Edits to a minibinder against carbon monoxide dehydrogenase subunit G

A proline in a short loop between two strands marks the site studied here, on carbon monoxide dehydrogenase subunit G from Roseobacteraceae. The binder was a helical protein of 92 residues. All structures were predictions, and each effect on binding was computed from the modelled interface rather than measured.

Target sequence: MDFDGTYHLNATPTEVWQALNSEDILARSIPGCDRVEKQEDGSFVASVILRIGPIKARFHGTVRIEEISPLQQYLLEGEGKGGVAGFARGEARLDLLPEDTGTRLTYHVQARIGGKIAQLGNRMLQSTVQKLSDTFFQNLTAALEQETTDIATEAQT

Starting binder: SDEEGAEDVENRLFGRIAAFYKADEDEAEEKGEEFRAEMKRLRKKYGLSKGELLKHLFKVAAEFPEMLDDDLDEEEKKKRIKRLRKFLKELQ

A model of the two together, with the target as the first chain:
Amino acid sequence: MDFDGTYHLNATPTEVWQALNSEDILARSIPGCDRVEKQEDGSFVASVILRIGPIKARFHGTVRIEEISPLQQYLLEGEGKGGVAGFARGEARLDLLPEDTGTRLTYHVQARIGGKIAQLGNRMLQSTVQKLSDTFFQNLTAALEQETTDIATEAQT
Amino acid sequence: SDEEGAEDVENRLFGRIAAFYKADEDEAEEKGEEFRAEMKRLRKKYGLSKGELLKHLFKVAAEFPEMLDDDLDEEEKKKRIKRLRKFLKELQ
């Protein structure tokens, strides 16, 4: 399954990159996340509760972010297991483009879903993944705007 | 292999249980017919007796309620679970 999107983030490319490496910001941005921990190898482990149609499942997964071109292009790779519910694996390519104000983030996601949740139907799965992606970037945008406000307040003091 | 076949059967039966549960009242008959057709297809594909298929079905049916969490009110949830249980009994 493939998904694309574009978001304007009210932050510099450096601030966007820093947010993508922040446990706190990721925990606030990932829908249904109750735990994110950075590992010694630089990957993140996460526990996420997802609703897919009428089904709720807890997924435990790993996410790695690779810097393809500093402040320009990143590759996210992840996989998760939900026990009886199934599994998911995906990758996202992120492109950052500085604009007059902020950064334009373009993404392309490829996801593969297997097990029982895969049988819920392609339309439901695509709708769920699109909603999760939209929610993630909305939350990321909100977190970056809060960080920008905090920096401005601190500088005035 | 036999484990891969059993997993495929159980995954597909789960999908049919979920589709039947999700169906509105005016769709339930159609989803029930699709469910029965899938059961026949799986029996033919894997050479299963009715009893062998029902064993897989009831294993998956026992797992399904523990995975449920939707936005329906409690009365609608009870109605859909009751309809599902009635349908599963009719398959015996």

In the starting model, the proline, target P54, lay against binder Y21, L68 and D70. Its strand neighbour I55 met binder F14, F64 and M67, while target R51 and K56 faced the binder's acidic loop. Helical target residues K116 and M124 touched the binder's first helix. Each trial edited the best binder so far, called the reference, and was compared with it.

Trial 1. D70G removed the side chain of a binder loop residue that rested against target P54. Predicted affinity decreased sharply. The model could not place the variant reliably on the target. Glycine offers no side-chain contact and adds backbone freedom, so it may have loosened the loop.

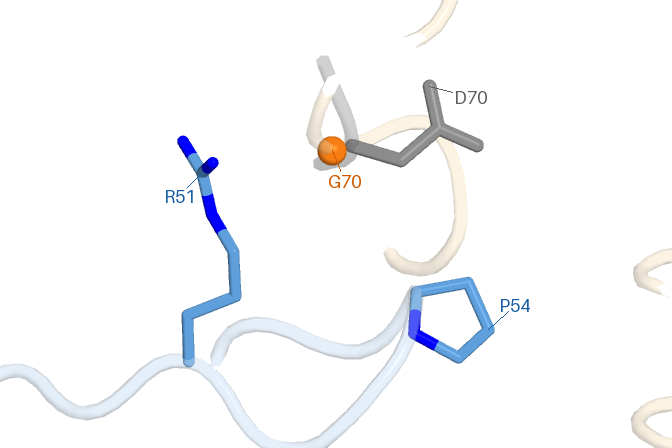
Binder edit D70G near target R51 and P54, with the old side chain gray, the new one orange and target residues blue. Each close-up shows one of several predicted models, with close polar atoms joined by dashes; some don't hold up in repeat predictions, and the text doesn't count them.

Trial 2. R12N, in helix 1, replaced an arginine that grazed target Q119, and E63A, in helix 3, replaced a glutamate that brushed target V84 and K116. The pair was strongly disfavored by the calculation. No dependable binding arrangement emerged. Such light contacts explain little, and the loss could not be assigned to either edit.

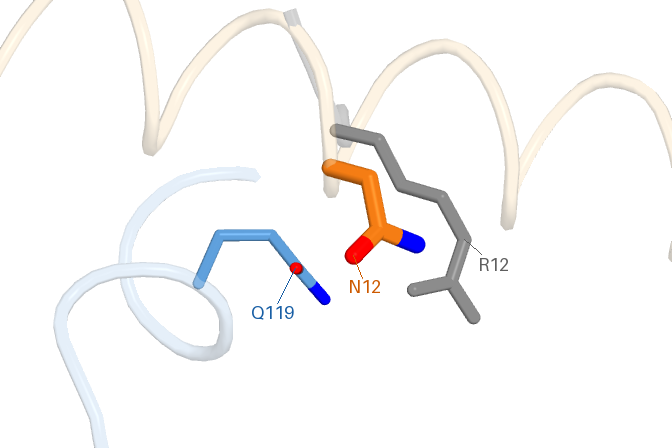
Binder edit R12N beside target Q119.

Trial 3. F14V shrank a helix 1 side chain lying against target I55 and K116. M67L altered a helix 3 residue that touched target I55 and A85 and shared a backbone hydrogen bond with K56. By the model, this variant was far less likely to bind. Its placement was uncertain. Valine lacks the ring's reach and leucine is less adaptable than methionine, so either could have spoiled the fit around I55.

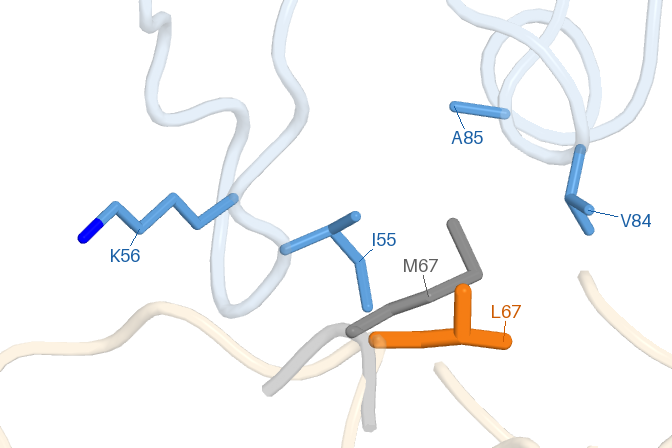
Binder edit M67L with target I55, K56, V84 and A85.

Trial 4. K22R exchanged one positive side chain for another in helix 1, where the lysine leaned on target M124. The change was expected to reduce affinity greatly. No well-defined complex was obtained. The broad, charged guanidinium group probably suited this nonpolar neighbour less than the slender lysine chain did.

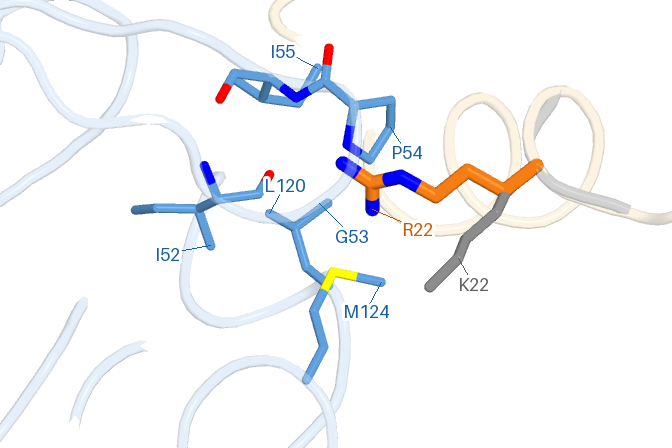
Binder edit K22R with target residues including P54, L120 and M124.

Trial 5. D70A put a methyl group in place of the loop aspartate touching target P54. The modelled interface deteriorated severely. As with glycine, the binder's position was unresolved. Since alanine is less flexible, added backbone freedom could not explain both results; the shared loss of the carboxylate, close to target R51, seemed a likelier cause.

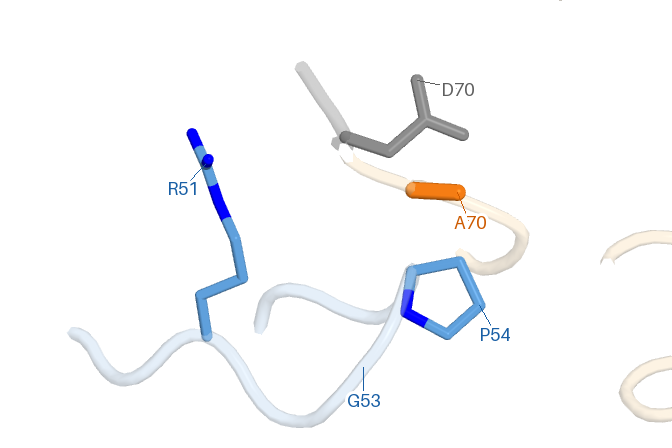
Binder edit D70A near target R51, G53 and P54.

Trial 6. E63H introduced an imidazole ring in helix 3, where the glutamate lightly touched target V84 and K116. Predicted affinity decreased, though less steeply than in the preceding trials. The complex was again poorly determined. A negative charge near K116 may have been useful, which would also fit trial 2.

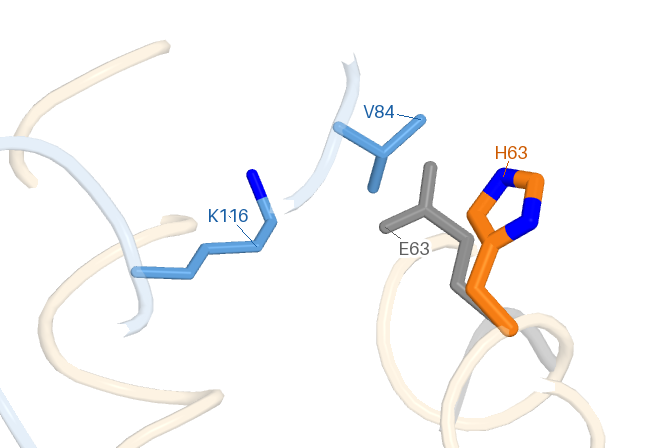
Binder edit E63H beside target V84 and K116.

Trial 7. N11V replaced a helix 1 asparagine that lay against target G115 and K116 and hydrogen-bonded to the latter. The calculation disfavored it by a wide margin. No trustworthy contacts could be read from the model. Valine cannot form side-chain hydrogen bonds and fits helices awkwardly, and either feature may have counted.

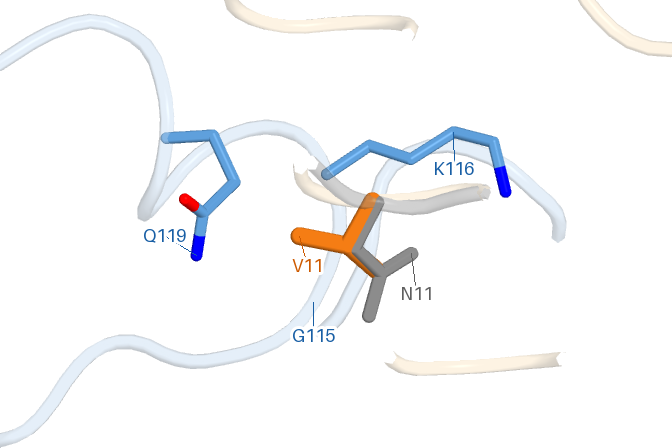
Binder edit N11V with target G115, K116 and Q119.

Trial 8. K22F placed an aromatic ring where the lysine met target M124, and L68M changed a loop leucine resting on target P54. Together they were expected to reduce affinity substantially. The binder found no convincing placement. A rigid ring may have crowded position 22, but the change beside P54 could equally have been responsible.

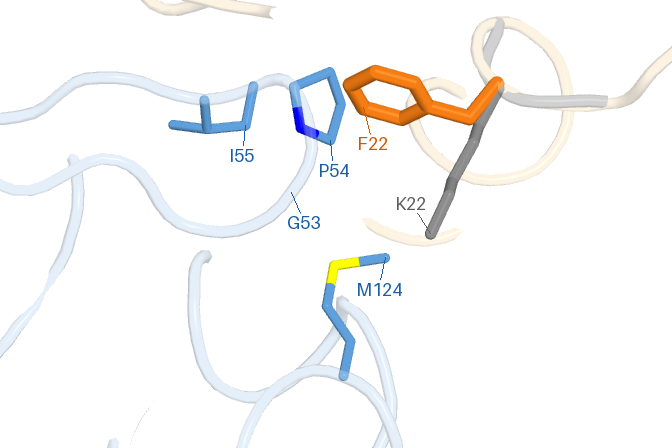
Binder edit K22F with target G53, P54, I55 and M124.

Trial 9. L53V shortened a side chain in the binder's helix 3, and L72E added a negative charge to its acidic loop. Neither leucine had a persistent contact with the target. Predicted affinity increased greatly, and this variant became the reference. Binder V53 still made no lasting contact, while E72 just reached target G53 and P54. Elsewhere, binder F14 gained target L120, and D70 traded its P54 contact for a salt bridge with target K56. These shifts suggested that the binder had settled differently on the site, although neither edit was tested alone.

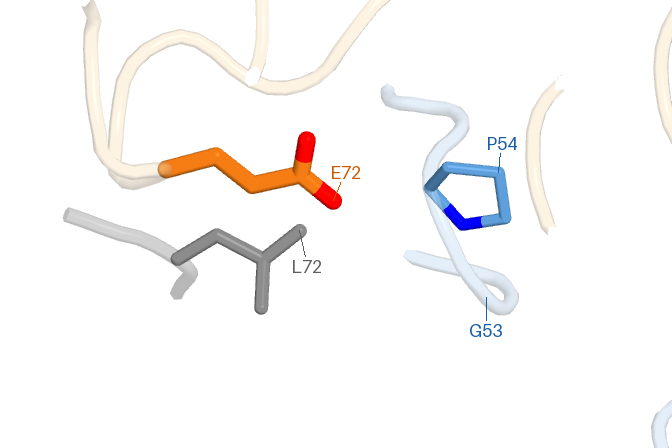
Binder edit L72E beside target G53 and P54.

Trial 10. L68H substituted histidine for the loop leucine that sat against target P54. The variant was much less likely to bind, according to the model. Its orientation on the target was left in doubt. Proline presents a nonpolar ring, which leucine's shape and hydrocarbon surface probably matched better.

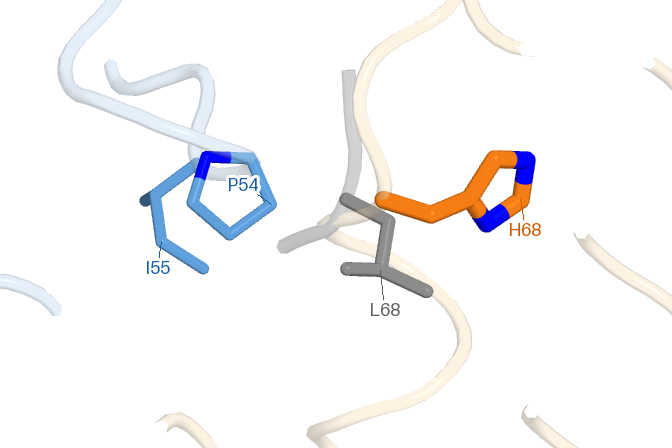
Binder edit L68H with target P54 and I55.

Trial 11. K22M removed the charge from the helix 1 lysine, which in the current reference touched both target P54 and M124. The modelled interface improved, and the edit was carried forward in a new reference. Methionine kept both contacts. It probably preserved the slim, flexible shape of lysine without bringing a charge to a nonpolar patch, a combination that neither arginine nor phenylalanine offered.

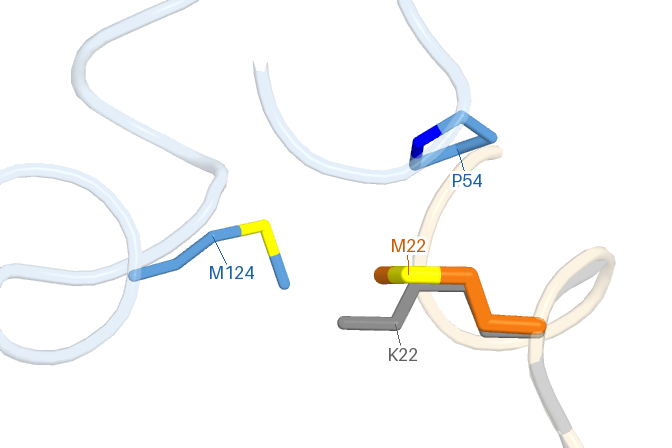
Binder edit K22M with target P54 and M124.

Trial 12. M67E introduced a carboxylate at the helix 3 position that contacted target I55 and A85 and bonded through its backbone to K56. Predicted affinity fell markedly. Glutamate retained the I55 contact and the backbone hydrogen bond but lost A85, and binder F14 lost target L120. The backbone bond alone appeared insufficient without a suitably shaped nonpolar side chain.

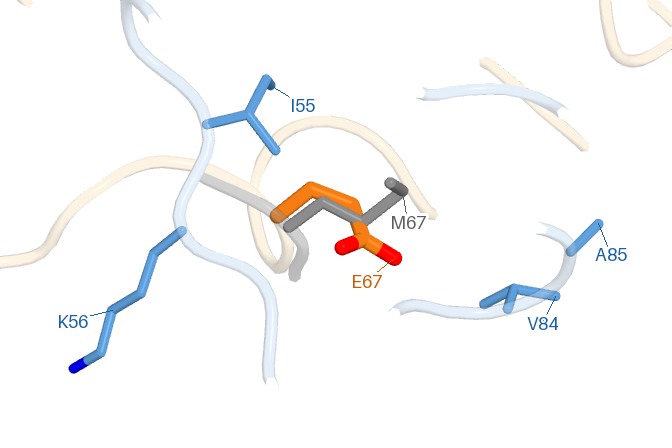
Binder edit M67E with target I55, K56, V84 and A85.

Trial 13. R85K and K89L changed two basic residues in the binder's helix 4, neither in regular contact with the target. Predicted affinity was essentially unchanged, and the reference was retained. The new side chains also stayed clear of the interface, which probably explained the indifference.

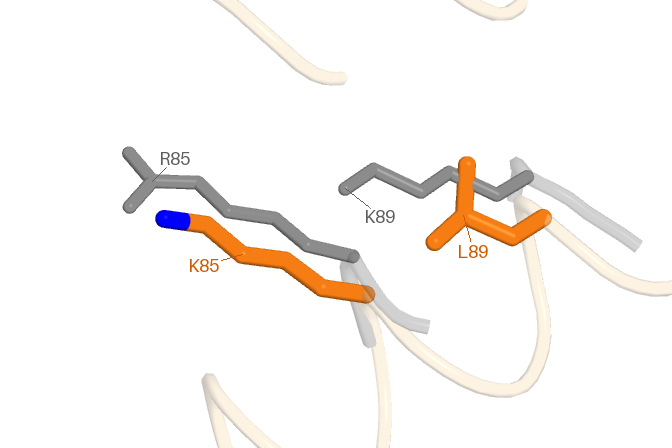
Binder edits R85K and K89L, with no target residue near enough to draw.

Trial 14. G5A added a methyl group in helix 1, and D24E lengthened an acidic loop side chain; both original residues lacked stable target contacts. The calculation had no clear preference, so neither edit was kept. No contacts formed at either position. Alanine generally stabilizes helices relative to glycine, but no such benefit showed at the interface.

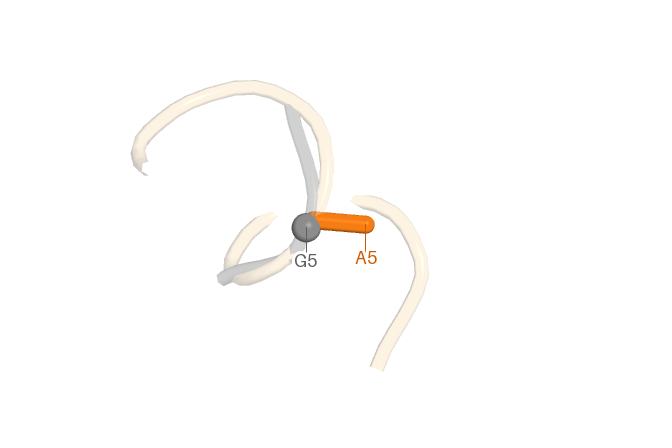
Binder edit G5A, with no target residue near enough to draw.

Trial 15. D26E extended a helix 2 aspartate that did not engage the target. The modelled interface was about as good as before, and the reference stood. The glutamate kept the same charge and likewise remained away from the site.

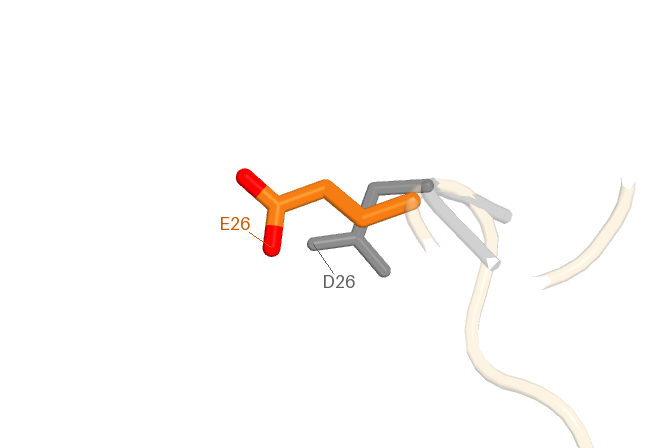
Binder edit D26E, with no target residue near enough to draw.

Trial 16. E30K reversed a charge in helix 2, at a position with no consistent target contact. The variant was about as likely to bind, by the model, and was not adopted. Lysine found no partner either, suggesting that this charge was too remote to matter.

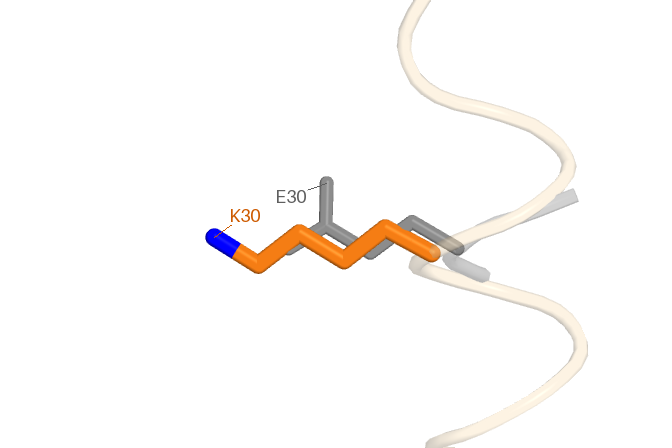
Binder edit E30K, with no target residue near enough to draw.

Trial 17. F14Y added a hydroxyl to the helix 1 ring that lay among target I55, K116 and L120. The edit was expected to reduce affinity considerably. Tyrosine kept only K116, and binder N11 no longer rested against that lysine. The hydroxyl probably found no room or polar partner among the hydrophobic side chains, displacing the ring.

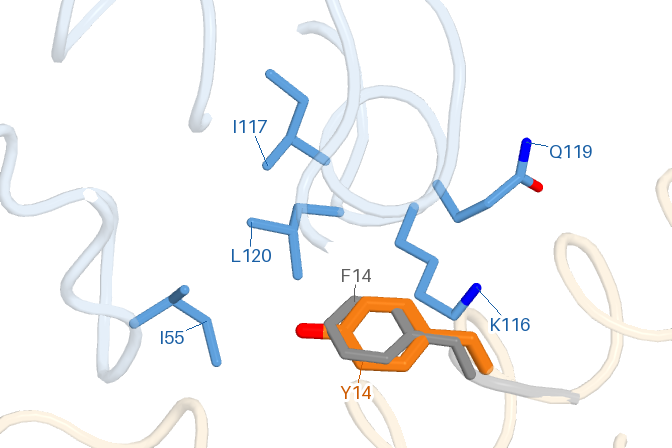
Binder edit F14Y with target residues including I55, K116 and L120.

Trial 18. N11E and F14E put two carboxylates in helix 1, where N11 now touched target G115, K116 and Q119, and F14 touched I55, K116 and L120. The combination was heavily disfavored in the calculation. No credible complex resulted. Any attraction to K116 was probably outweighed by the loss of nonpolar packing, though the two effects were not separated.

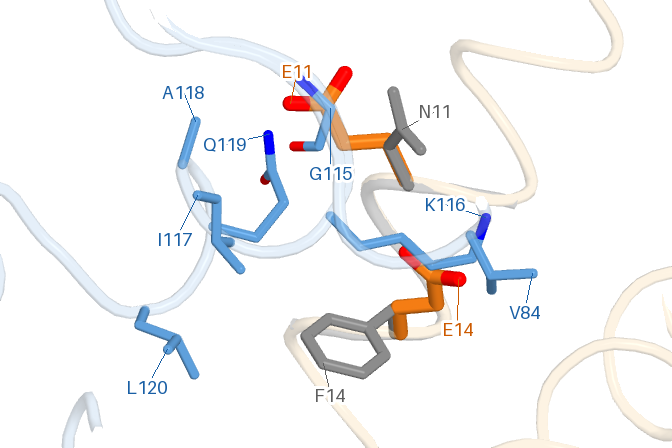
Binder edits N11E and F14E with target residues including G115, K116, Q119 and L120.

The best design was that of trial 11, carrying K22M, L53V and L72E. Its predicted affinity was far above that of the starting binder, and its interface was modelled with confidence.

Final binder: SDEEGAEDVENRLFGRIAAFYMADEDEAEEKGEEFRAEMKRLRKKYGLSKGEVLKHLFKVAAEFPEMLDDDEDEEEKKKRIKRLRKFLKELQ

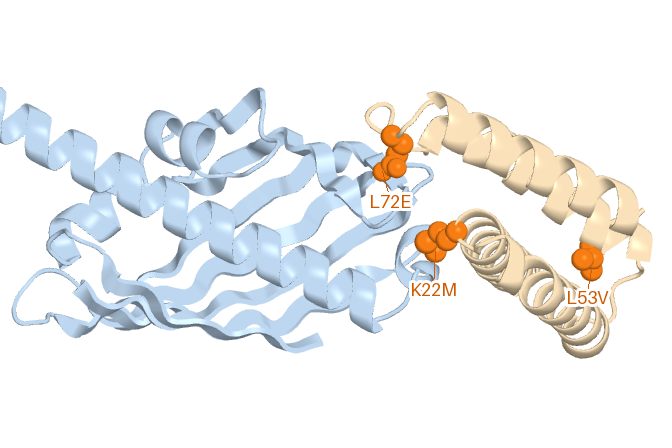
The final complex, with the target pale blue, the binder pale orange and side chains that differ from the start as orange spheres.

For this target, the predictions favored closely fitted nonpolar side chains around P54 and I55. On the binder, that meant phenylalanine at 14, reaching target I55, K116 and L120; slim, uncharged methionine at 22, against P54 and M124; methionine at 67, against I55 and A85; and leucine at 68, on P54. Binder Y21, V60 and F64 completed the packing but were never varied.

Beside this patch, the calculations favored an acidic binder loop, with D69 and D71 pairing with target R51 and D70 with K56. Backbone hydrogen bonds joined binder M67 to target K56 and binder D69 to target P54. Asparagine at 11 and glutamate at 63 were preferred to the alternatives tried, and V53 and E72 were supported only as a pair.

The predictions argued against polar or charged groups at binder positions 14, 67 and 68, arginine at 22, and removal of the carboxylate at 70. Edits at positions 5, 24, 26, 30, 85 and 89, away from the site, made little computed difference.